# Designing a nanobody against an ethanolamine utilization protein

A protein surface that mixes small hydrophobic side chains with charged ones poses an awkward problem. A binder has to cover the greasy parts while leaving the charges either wet or paired, and any exposed backbone it buries needs a hydrogen-bonding partner. Our target, an ethanolamine utilization protein from Desulfoluna, offers such a mixture where strands, loops and a helix meet.

The structures and binding effects described here all come from computer prediction, and none has been measured.

Target sequence: MDVEALVKAIAAEVLKQVGEESEAPRVFIIGEKTCPKCRAAEKQLGKGHTFLYPDEDPGPGETLRRIVPYLSIRHMADMAAGRADGPLMEKVLAALLAGQPVEVVEYEYKRYADTAPEGLMRLFEGQEAALASFGLSPMDTTKRDTIRIRKPLVTEADVAGAGEQGATELRLPADAQVTPLAVESARDLGITLTRG

Starting nanobody: QVQLQQSGGGLVQAGGSLRLSCAASGRTSSVYNMGWFRQAPGKEREFVGGILRGRDTATYADSVRGRFTISRDDAKATVYLQMNSLKPEDTAVYYCATSSVYILSRNLAEYDIWGQGTQVTVSS

Co-folded model of the target and the binder:
């Protein structure tokens, strides 16, 4: 009996089960894991997600969403000017430069809507609009059943993966090619394919 | 060939509701999808939502999700757009459209056949 081979087989099975448990939709939370705003963001997104944080090994698989739980007035101003101050904002800017959308759960400035001068509120609103044009926009809680793919070719495996994550819609690039088997798989699984 | 006939629409106060219909005629067996679009004055036509043939669930633009509901009656080859909690910014001409592909698209260029349009006006 080869004890070493047995130990390796057990380790492989454990790693496979950990991987299977982490196959839920992967959401990157740009914040510190212990932060209450991060926990609030997890609760708002709901069950059925694998949440990843900057200091963790991301493991295999693509990250589907990137979330900033709280965007301070200072960081919003910096980012609107194309600047990133600190490691968390550097990760936000890097994602935007890579063409990856990032979503904001809470903007600090909105807490002052009833007290701040109109001119200052217009400044903040302009900064938020600029960020939206960069791909950093308010979190859309109505999209959590939707998975987005940035692949130029969409196969039945992609559709099956979306189905395993509980998605009812798979958003594709406007110019994506979709195989006939992927269309059939989406129809069979009740997943709507949407280009654009 | 397929033809789309729209009905419904009109004037409603903010917070009100309207139901639009889009009935397909002709070779309706080739109607695989139905998209809804709208065009406000001076704006580009934009996607509102859509549904695939034989599907109970629809896809919606973010601006209308939770307020609008798309449903279908396959026996009548008709798709409905139920609009609730209407806002003045929902004022537009609404269009239905279809293509021969079992894929929805937010890009209006991918739709071959369009309805005639139905005016919806939401007063404040």
């Amino acid at each position: 009996m080869d004890v070493e081979a047995l130990v390796k087989a057990i380790a492989a099975e454990v790693l496979k089960q950990v991987g299977e448990e982490s196959e839920a939709p992967r959401v990157f939370i740009i914040g510190e894991k212990t932060c209450p705003k991060c926990r609030a963001a997890e609760k708002q997104l709901g069950k059925g997600h694998t949440f990843l944080y900057p200091d963790e090994d991301p493991g295999p698989g693509e990250t589907l969403r990137r979330i900033v739980p709280y965007l301070s007035i200072r960081h919003m101003a910096d980012m609107a000017a194309g600047r990133a101050d600190g490691p968390l904002m550097e990760k936000v800017l890097a994602a935007l430069l890579a063409g990856q959308p990032v979503e904001v759960v809470e903007y600090e400035y909105k807490r002052y809507a009833d007290t701040a001068p109109e001119g200052l509120m217009r400044l903040f609103e302009g900064q938020e609009a600029a960020l939206a044009s960069f791909g950093l926009s308010p979190m859309d809680t109505t999209k959590r059943d939707t998975i987005r793919i940035r692949k130029p070719l969409v196969t039945e495996a992609d559709v099956a993966g979306a189905g395993e994550q509980g998605a009812t819609e798979l958003r594709l690039p406007a110019d994506a090619q979709v195989t006939p088997l992927a269309v059939e798989s989406a129809r069979d699984l009740g997943i709507t394919l949407t280009r654009g | 060939q397929v033809q789309l006939q729209q009905s419904g629409g009109g004037l409603v106060q903010a917070g009100g509701s309207l139901r639009l219909s889009c009935a397909a005629s002709g070779r309706t067996s080739s109607v695989y999808n139905m998209g809804w679009f709208r065009q406000a004055p001076g704006k580009e036509r934009e996607f509102v939502g859509g549904i695939l043939r034989g599907r109970d669930t629809a896809t919606y633009a973010d601006s209308v999700r939770g307020r609008f509901t798309i449903s279908r009656d396959d026996a009548k080859a008709t798709v409905y757009l139920q609009m609730n909690s209407l806002k003045p910014e929902d004022t537009a001409v609404y269009y239905c459209a279809t293509s021969s592909v079992y894929i929805l698209s937010r890009n209006l260029a991918e739709y071959d056949i369009w309805g005639q349009g139905t005016q919806v006006t939401v007063s404040s």

Positions are counted sequentially along each chain, without an antibody numbering scheme. Every swap is in the nanobody, in one of its binding loops (CDR1, CDR2 or CDR3). The starting design has no reliable modelled position on the target, so we begin without knowing what its residues touch.

## Trial 1: positions 103 and 106

We start in CDR3 with I to V at position 103 and R to V at position 106. Neither original residue has a known partner. The first swap trims one carbon, while the second replaces a long, positively charged side chain with a short, greasy one.

The pair is predicted to be neutral, so the starting design stays. Placement remains uncertain, and we cannot tell whether both swaps are harmless or their effects cancel.

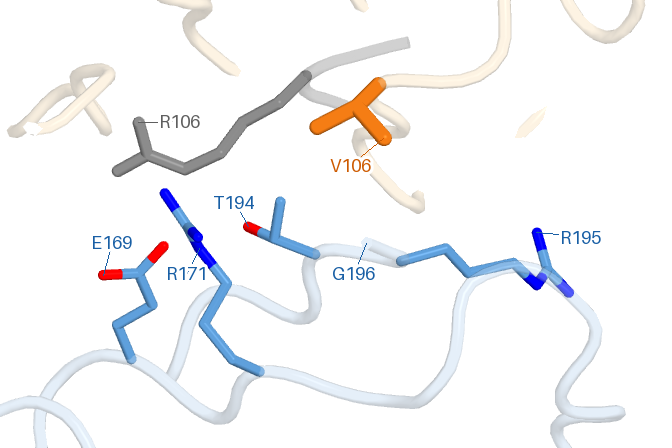
R to V at position 106, with the old side chain in gray, the new one in orange, and target residues E169, R171, T194, R195 and G196 in blue. In every panel, a dashed line is a polar contact in that particular model; the description keeps to bonds found in a majority of the models.

## Trial 2: positions 59 and 102

This trial combines T to L at position 59 in CDR2 with Y to V at position 102 in CDR3. Both remove a hydroxyl of unknown role, and the second also removes an aromatic ring.

The result is a poorer predicted binder and is set aside. With two swaps and no settled pose, neither can be singled out.

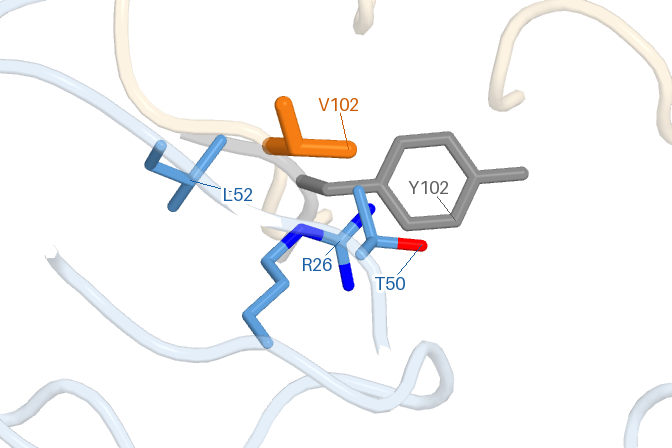
Y to V at position 102 near target residues R26, T50 and L52, with the old binder overlaid on the new pose.

## Trial 3: position 104

L to S at position 104 turns a hydrophobic CDR3 residue, whose contacts are undefined, into a small polar one.

This is predicted to be deleterious, and leucine stays. Serine offers much less nonpolar surface to bury, which may matter, although the model is too uncertain to show where.

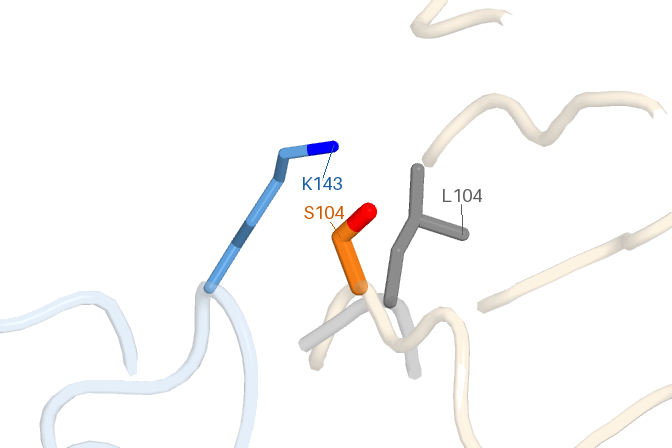
L to S at position 104 near target K143, with the old binder overlaid on the new pose.

## Trial 4: position 103

I to D at position 103 puts a negative charge into CDR3, in place of an isoleucine with no established contacts.

The variant is a poorer predicted binder and is dropped. It has no dependable pose, but aspartate is costly to strip of water, so this position may prefer a hydrophobic residue.

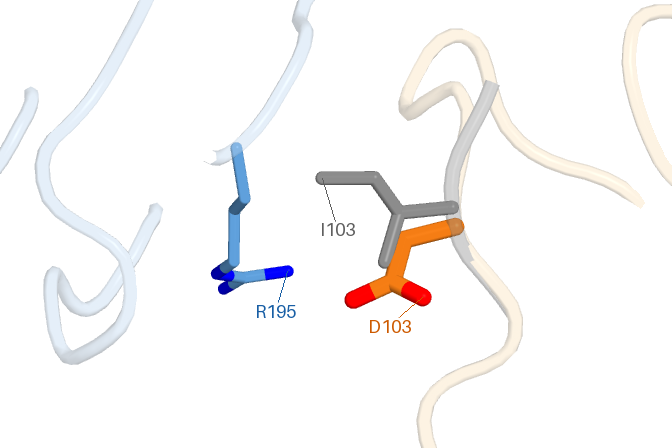
I to D at position 103 beside target R195, with the old binder overlaid on the new pose.

## Trial 5: positions 52 and 102

Two phenylalanines go in together: L to F at position 52 in CDR2 and Y to F at position 102 in CDR3. One adds bulk and the other removes a hydroxyl, both at positions with unknown partners.

The combination is predicted to be deleterious and is not kept. No trustworthy contacts emerge to separate the two effects.

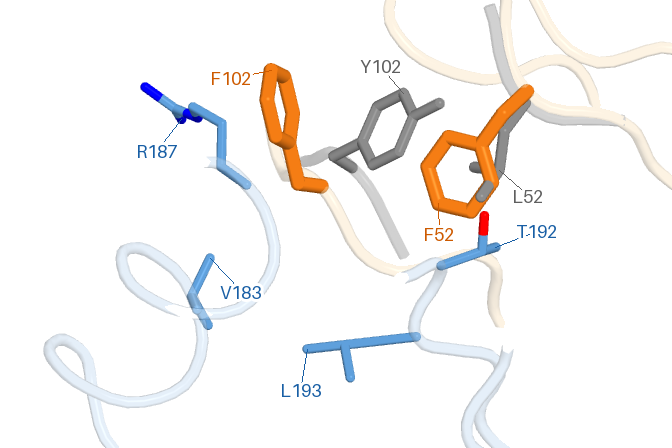
Y to F at position 102 and L to F at position 52 with target V183, R187, T192 and L193, the old binder overlaid on the new pose.

## Trial 6: positions 103 and 105

I to A at position 103 and S to F at position 105 shift bulk along CDR3. Neither old residue can yet be placed against the target.

We get a poorer predicted binder, again without a clear pose, and discard it. Lost hydrophobic surface at 103 or crowding at 105 could be responsible.

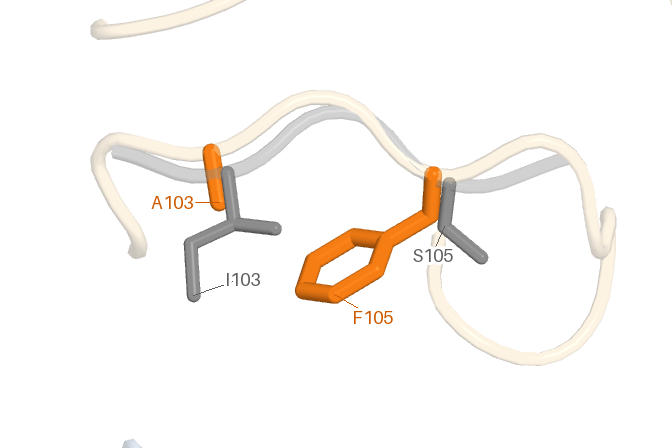
I to A at position 103 and S to F at position 105, with the old binder overlaid on the new pose and no target residue near enough to draw.

## Trial 7: position 59

T to A at position 59 removes a hydroxyl and a methyl group from a CDR2 residue whose partners are unresolved.

The swap is predicted to be deleterious, so threonine remains. Alanine here and leucine in trial 2 both lack the hydroxyl, which hints at a useful hydrogen bond, though the uncertain pose cannot confirm one.

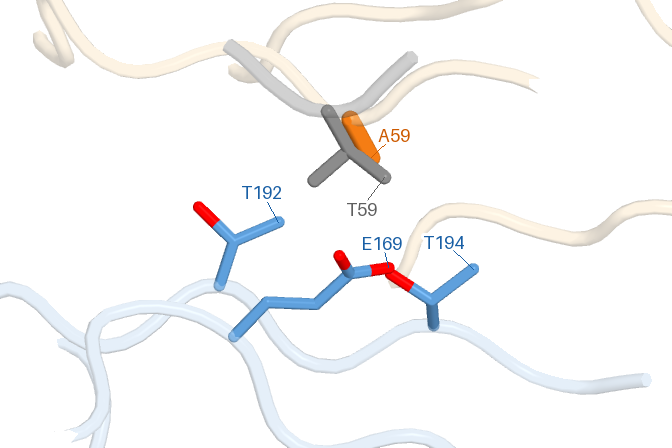
T to A at position 59 with target residues E169, T192 and T194.

## Trial 8: position 55

R to K at position 55 keeps the positive charge in CDR2 but changes its shape and reach. What the arginine touches is not yet known.

Conservative as it is, the swap gives a poorer predicted binder and is left behind. There are no reliable contacts to explain why.

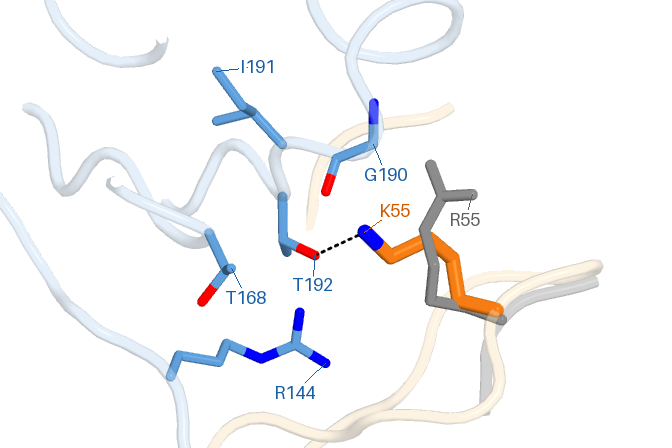
R to K at position 55 among target R144, T168, G190, I191 and T192, with the old binder overlaid on the new pose.

## Trial 9: position 52

L to F at position 52 returns on its own, with the CDR2 leucine's surroundings still undefined.

Alone, it is predicted to be deleterious, and we keep leucine. A rigid ring may fit badly here, though the pose remains unsettled. This swap could account for trial 5, leaving the effect of phenylalanine at 102 open.

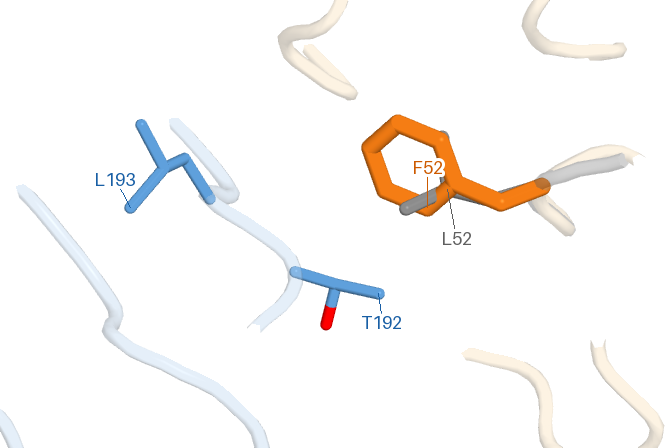
L to F at position 52 near target T192 and L193, with the old binder overlaid on the new pose.

## Trial 10: position 104

L to R at position 104 replaces the same unplaced CDR3 leucine as in trial 3, this time with a long, charged side chain.

This too is a poorer predicted binder with no firm placement, and it is dropped. Since small and large polar replacements both lose ground, leucine's hydrophobic character is plausibly what counts.

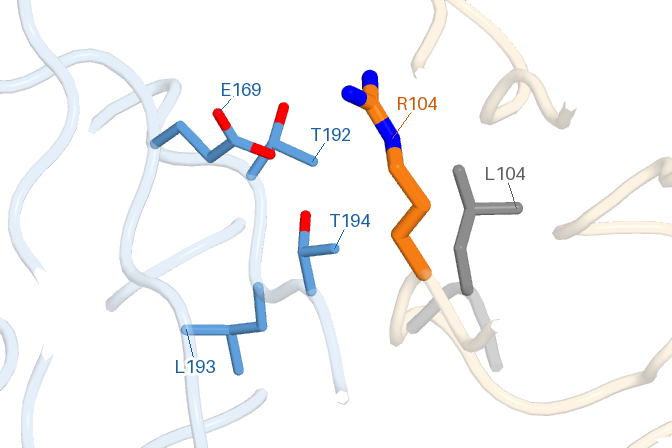
L to R at position 104 near target E169, T192, L193 and T194, with the old binder overlaid on the new pose.

## Trial 11: positions 52 and 104

L to H at position 52 and L to S at position 104 make CDR2 and CDR3 more polar at once. Neither leucine has an assigned contact.

The pair is predicted to be deleterious and is not carried forward. The pose is unclear, and serine at 104 was already unfavorable alone, so we learn little about histidine.

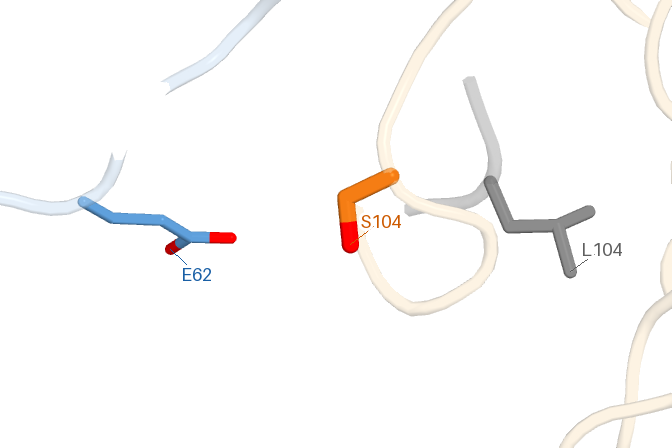
L to S at position 104 near target E62, with the old binder overlaid on the new pose.

## Trial 12: position 103

I to L at position 103 moves a branch point without changing size or polarity. The CDR3 isoleucine still has no defined partner.

The swap is predicted to be neutral, and the starting design remains the best design so far. Although there is no reliable pose, a pattern suggests itself: variants with valine or leucine here hold level, while those with aspartate or alanine fall back. A medium-sized hydrophobic side chain seems to suit the position.

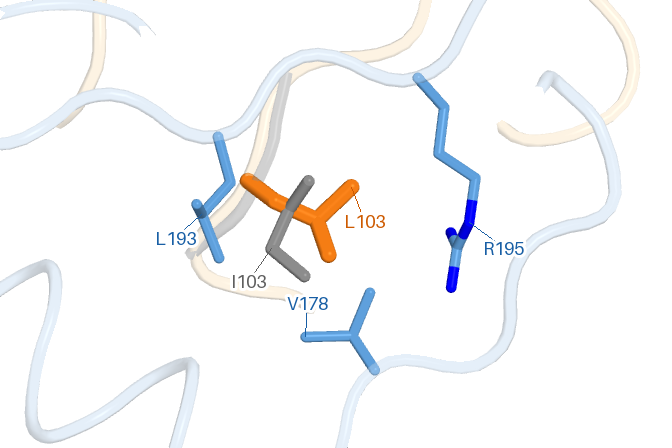
I to L at position 103 with target V178, L193 and R195, the old binder overlaid on the new pose.

## Trial 13: position 107

N to F at position 107 exchanges a small CDR3 amide, with no known contacts, for an aromatic ring.

The result is a far better predicted binder and becomes the best design so far. The nanobody now has a well-defined pose, with F107 resting against target A174, R195 and G196. Alanine and glycine leave room for a ring to approach, and arginine offers a nonpolar stalk to lie against. Covering this patch probably anchors CDR3 in a way asparagine cannot.

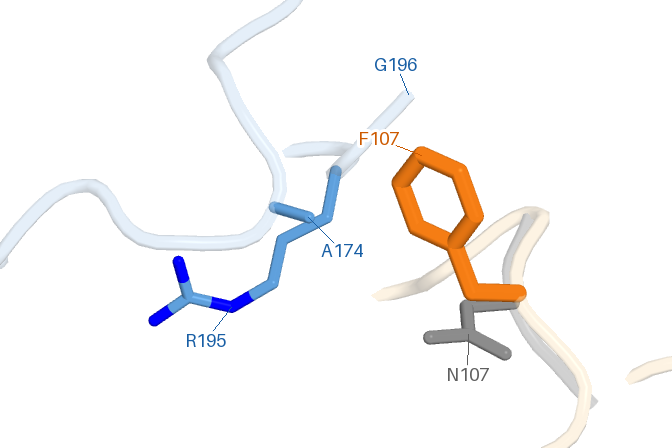
N to F at position 107 with target A174, R195 and G196.

## Trial 14: position 32

With F107 in place, we try Y to Q at position 32 in CDR1. The tyrosine makes no consistent contact with the target.

The swap is predicted to be beneficial and joins the best design so far. Q32 only grazes target R187, which is too little to explain the gain. An indirect effect on loop shape is possible.

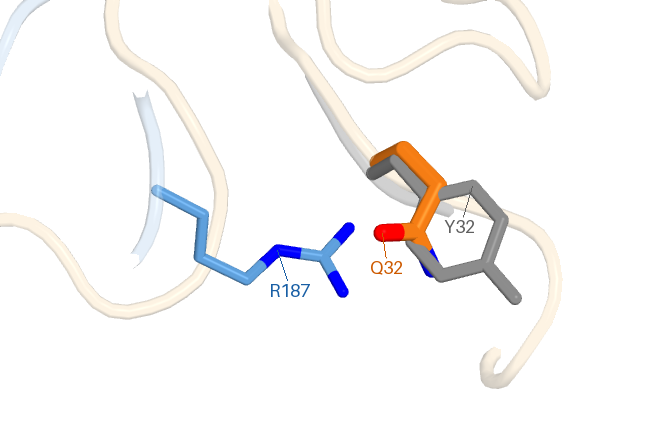
Y to Q at position 32 near target R187, with the old binder overlaid on the new pose.

## Trial 15: positions 55 and 102

This trial pairs R to L at position 55 in CDR2 with Y to W at position 102 in CDR3. The binder's R55 lies against target G190 and hydrogen-bonds to that residue's backbone and to T192. Its Y102 sits on V183 and R187 of a target helix.

Together the swaps are predicted to be strongly beneficial, and both are kept. L55 retains the contact with G190 but gives up the hydrogen bonds. W102 keeps tyrosine's partners and also reaches target A186 and L193. Elsewhere, the binder's L104 loses contact with target T192, and its E110 with target R195.

The larger ring may fill the hydrophobic space between helix and strand, while leucine removes a positive charge near an arginine-rich surface. Charge alone is not the whole story, since lysine at 55 kept it and still did worse than arginine. Neither swap was tried alone, so the credit belongs to the pair.

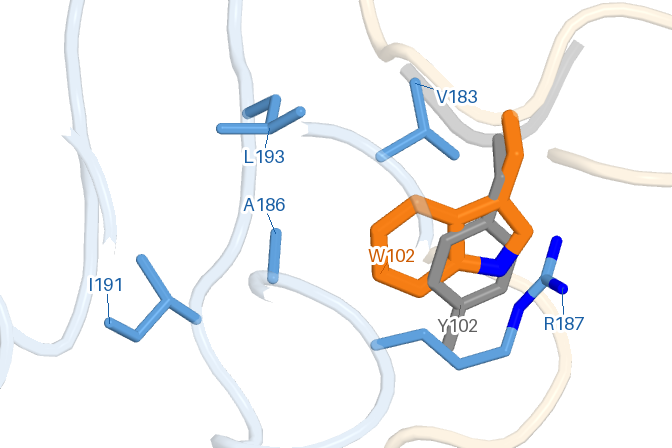
Y to W at position 102 with target V183, A186, R187, I191 and L193.

## What this target wants

The best design overall carries Q32, L55, W102 and F107. It is a far better predicted binder than the start, with a confidently modelled interface.

Final nanobody: QVQLQQSGGGLVQAGGSLRLSCAASGRTSSVQNMGWFRQAPGKEREFVGGILRGLDTATYADSVRGRFTISRDDAKATVYLQMNSLKPEDTAVYYCATSSVWILSRFLAEYDIWGQGTQVTVSS

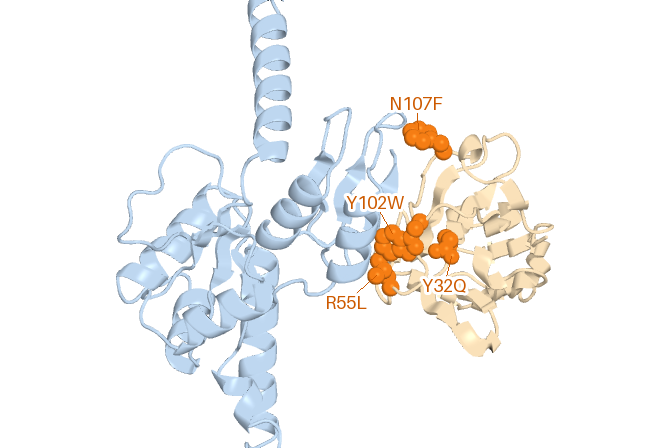
The whole final complex, with the target in pale blue, the binder in pale orange and the side chains that differ from the start as orange spheres.

The predictions favor a CDR3 that pairs with the target's last strand and brings hydrophobic side chains along with it. The backbone of binder L104 hydrogen-bonds to the backbone of target L193 and R195, and that of binder R106 to target R195. Aromatic rings flank this stretch: F107, the clearest single gain, covers target A174, R195 and G196, while W102 covers V183, A186, R187 and L193.

Between the rings, medium-sized hydrophobic residues are favored, with I103 against target V178, L193 and R195, and L104 against T194. The binder's R106 touches target R171, T194 and G196, but sits close to the like charge of R171. Its only replacement came in a neutral pair, so a need for arginine there is unproven.

In CDR2, the models favor L52 against target T192 and T59 hydrogen-bonded to target E169. L55 rests on target G190, and the backbone of A58 hydrogen-bonds to target R144. In CDR1, glutamine is preferred to tyrosine at 32, for unclear reasons.

The predictions argue against aspartate at 103, serine or arginine at 104, phenylalanine at 52, lysine at 55 and alanine at 59. Those swaps were all judged before the nanobody had a reliable pose, so they are softer guidance for the final interface.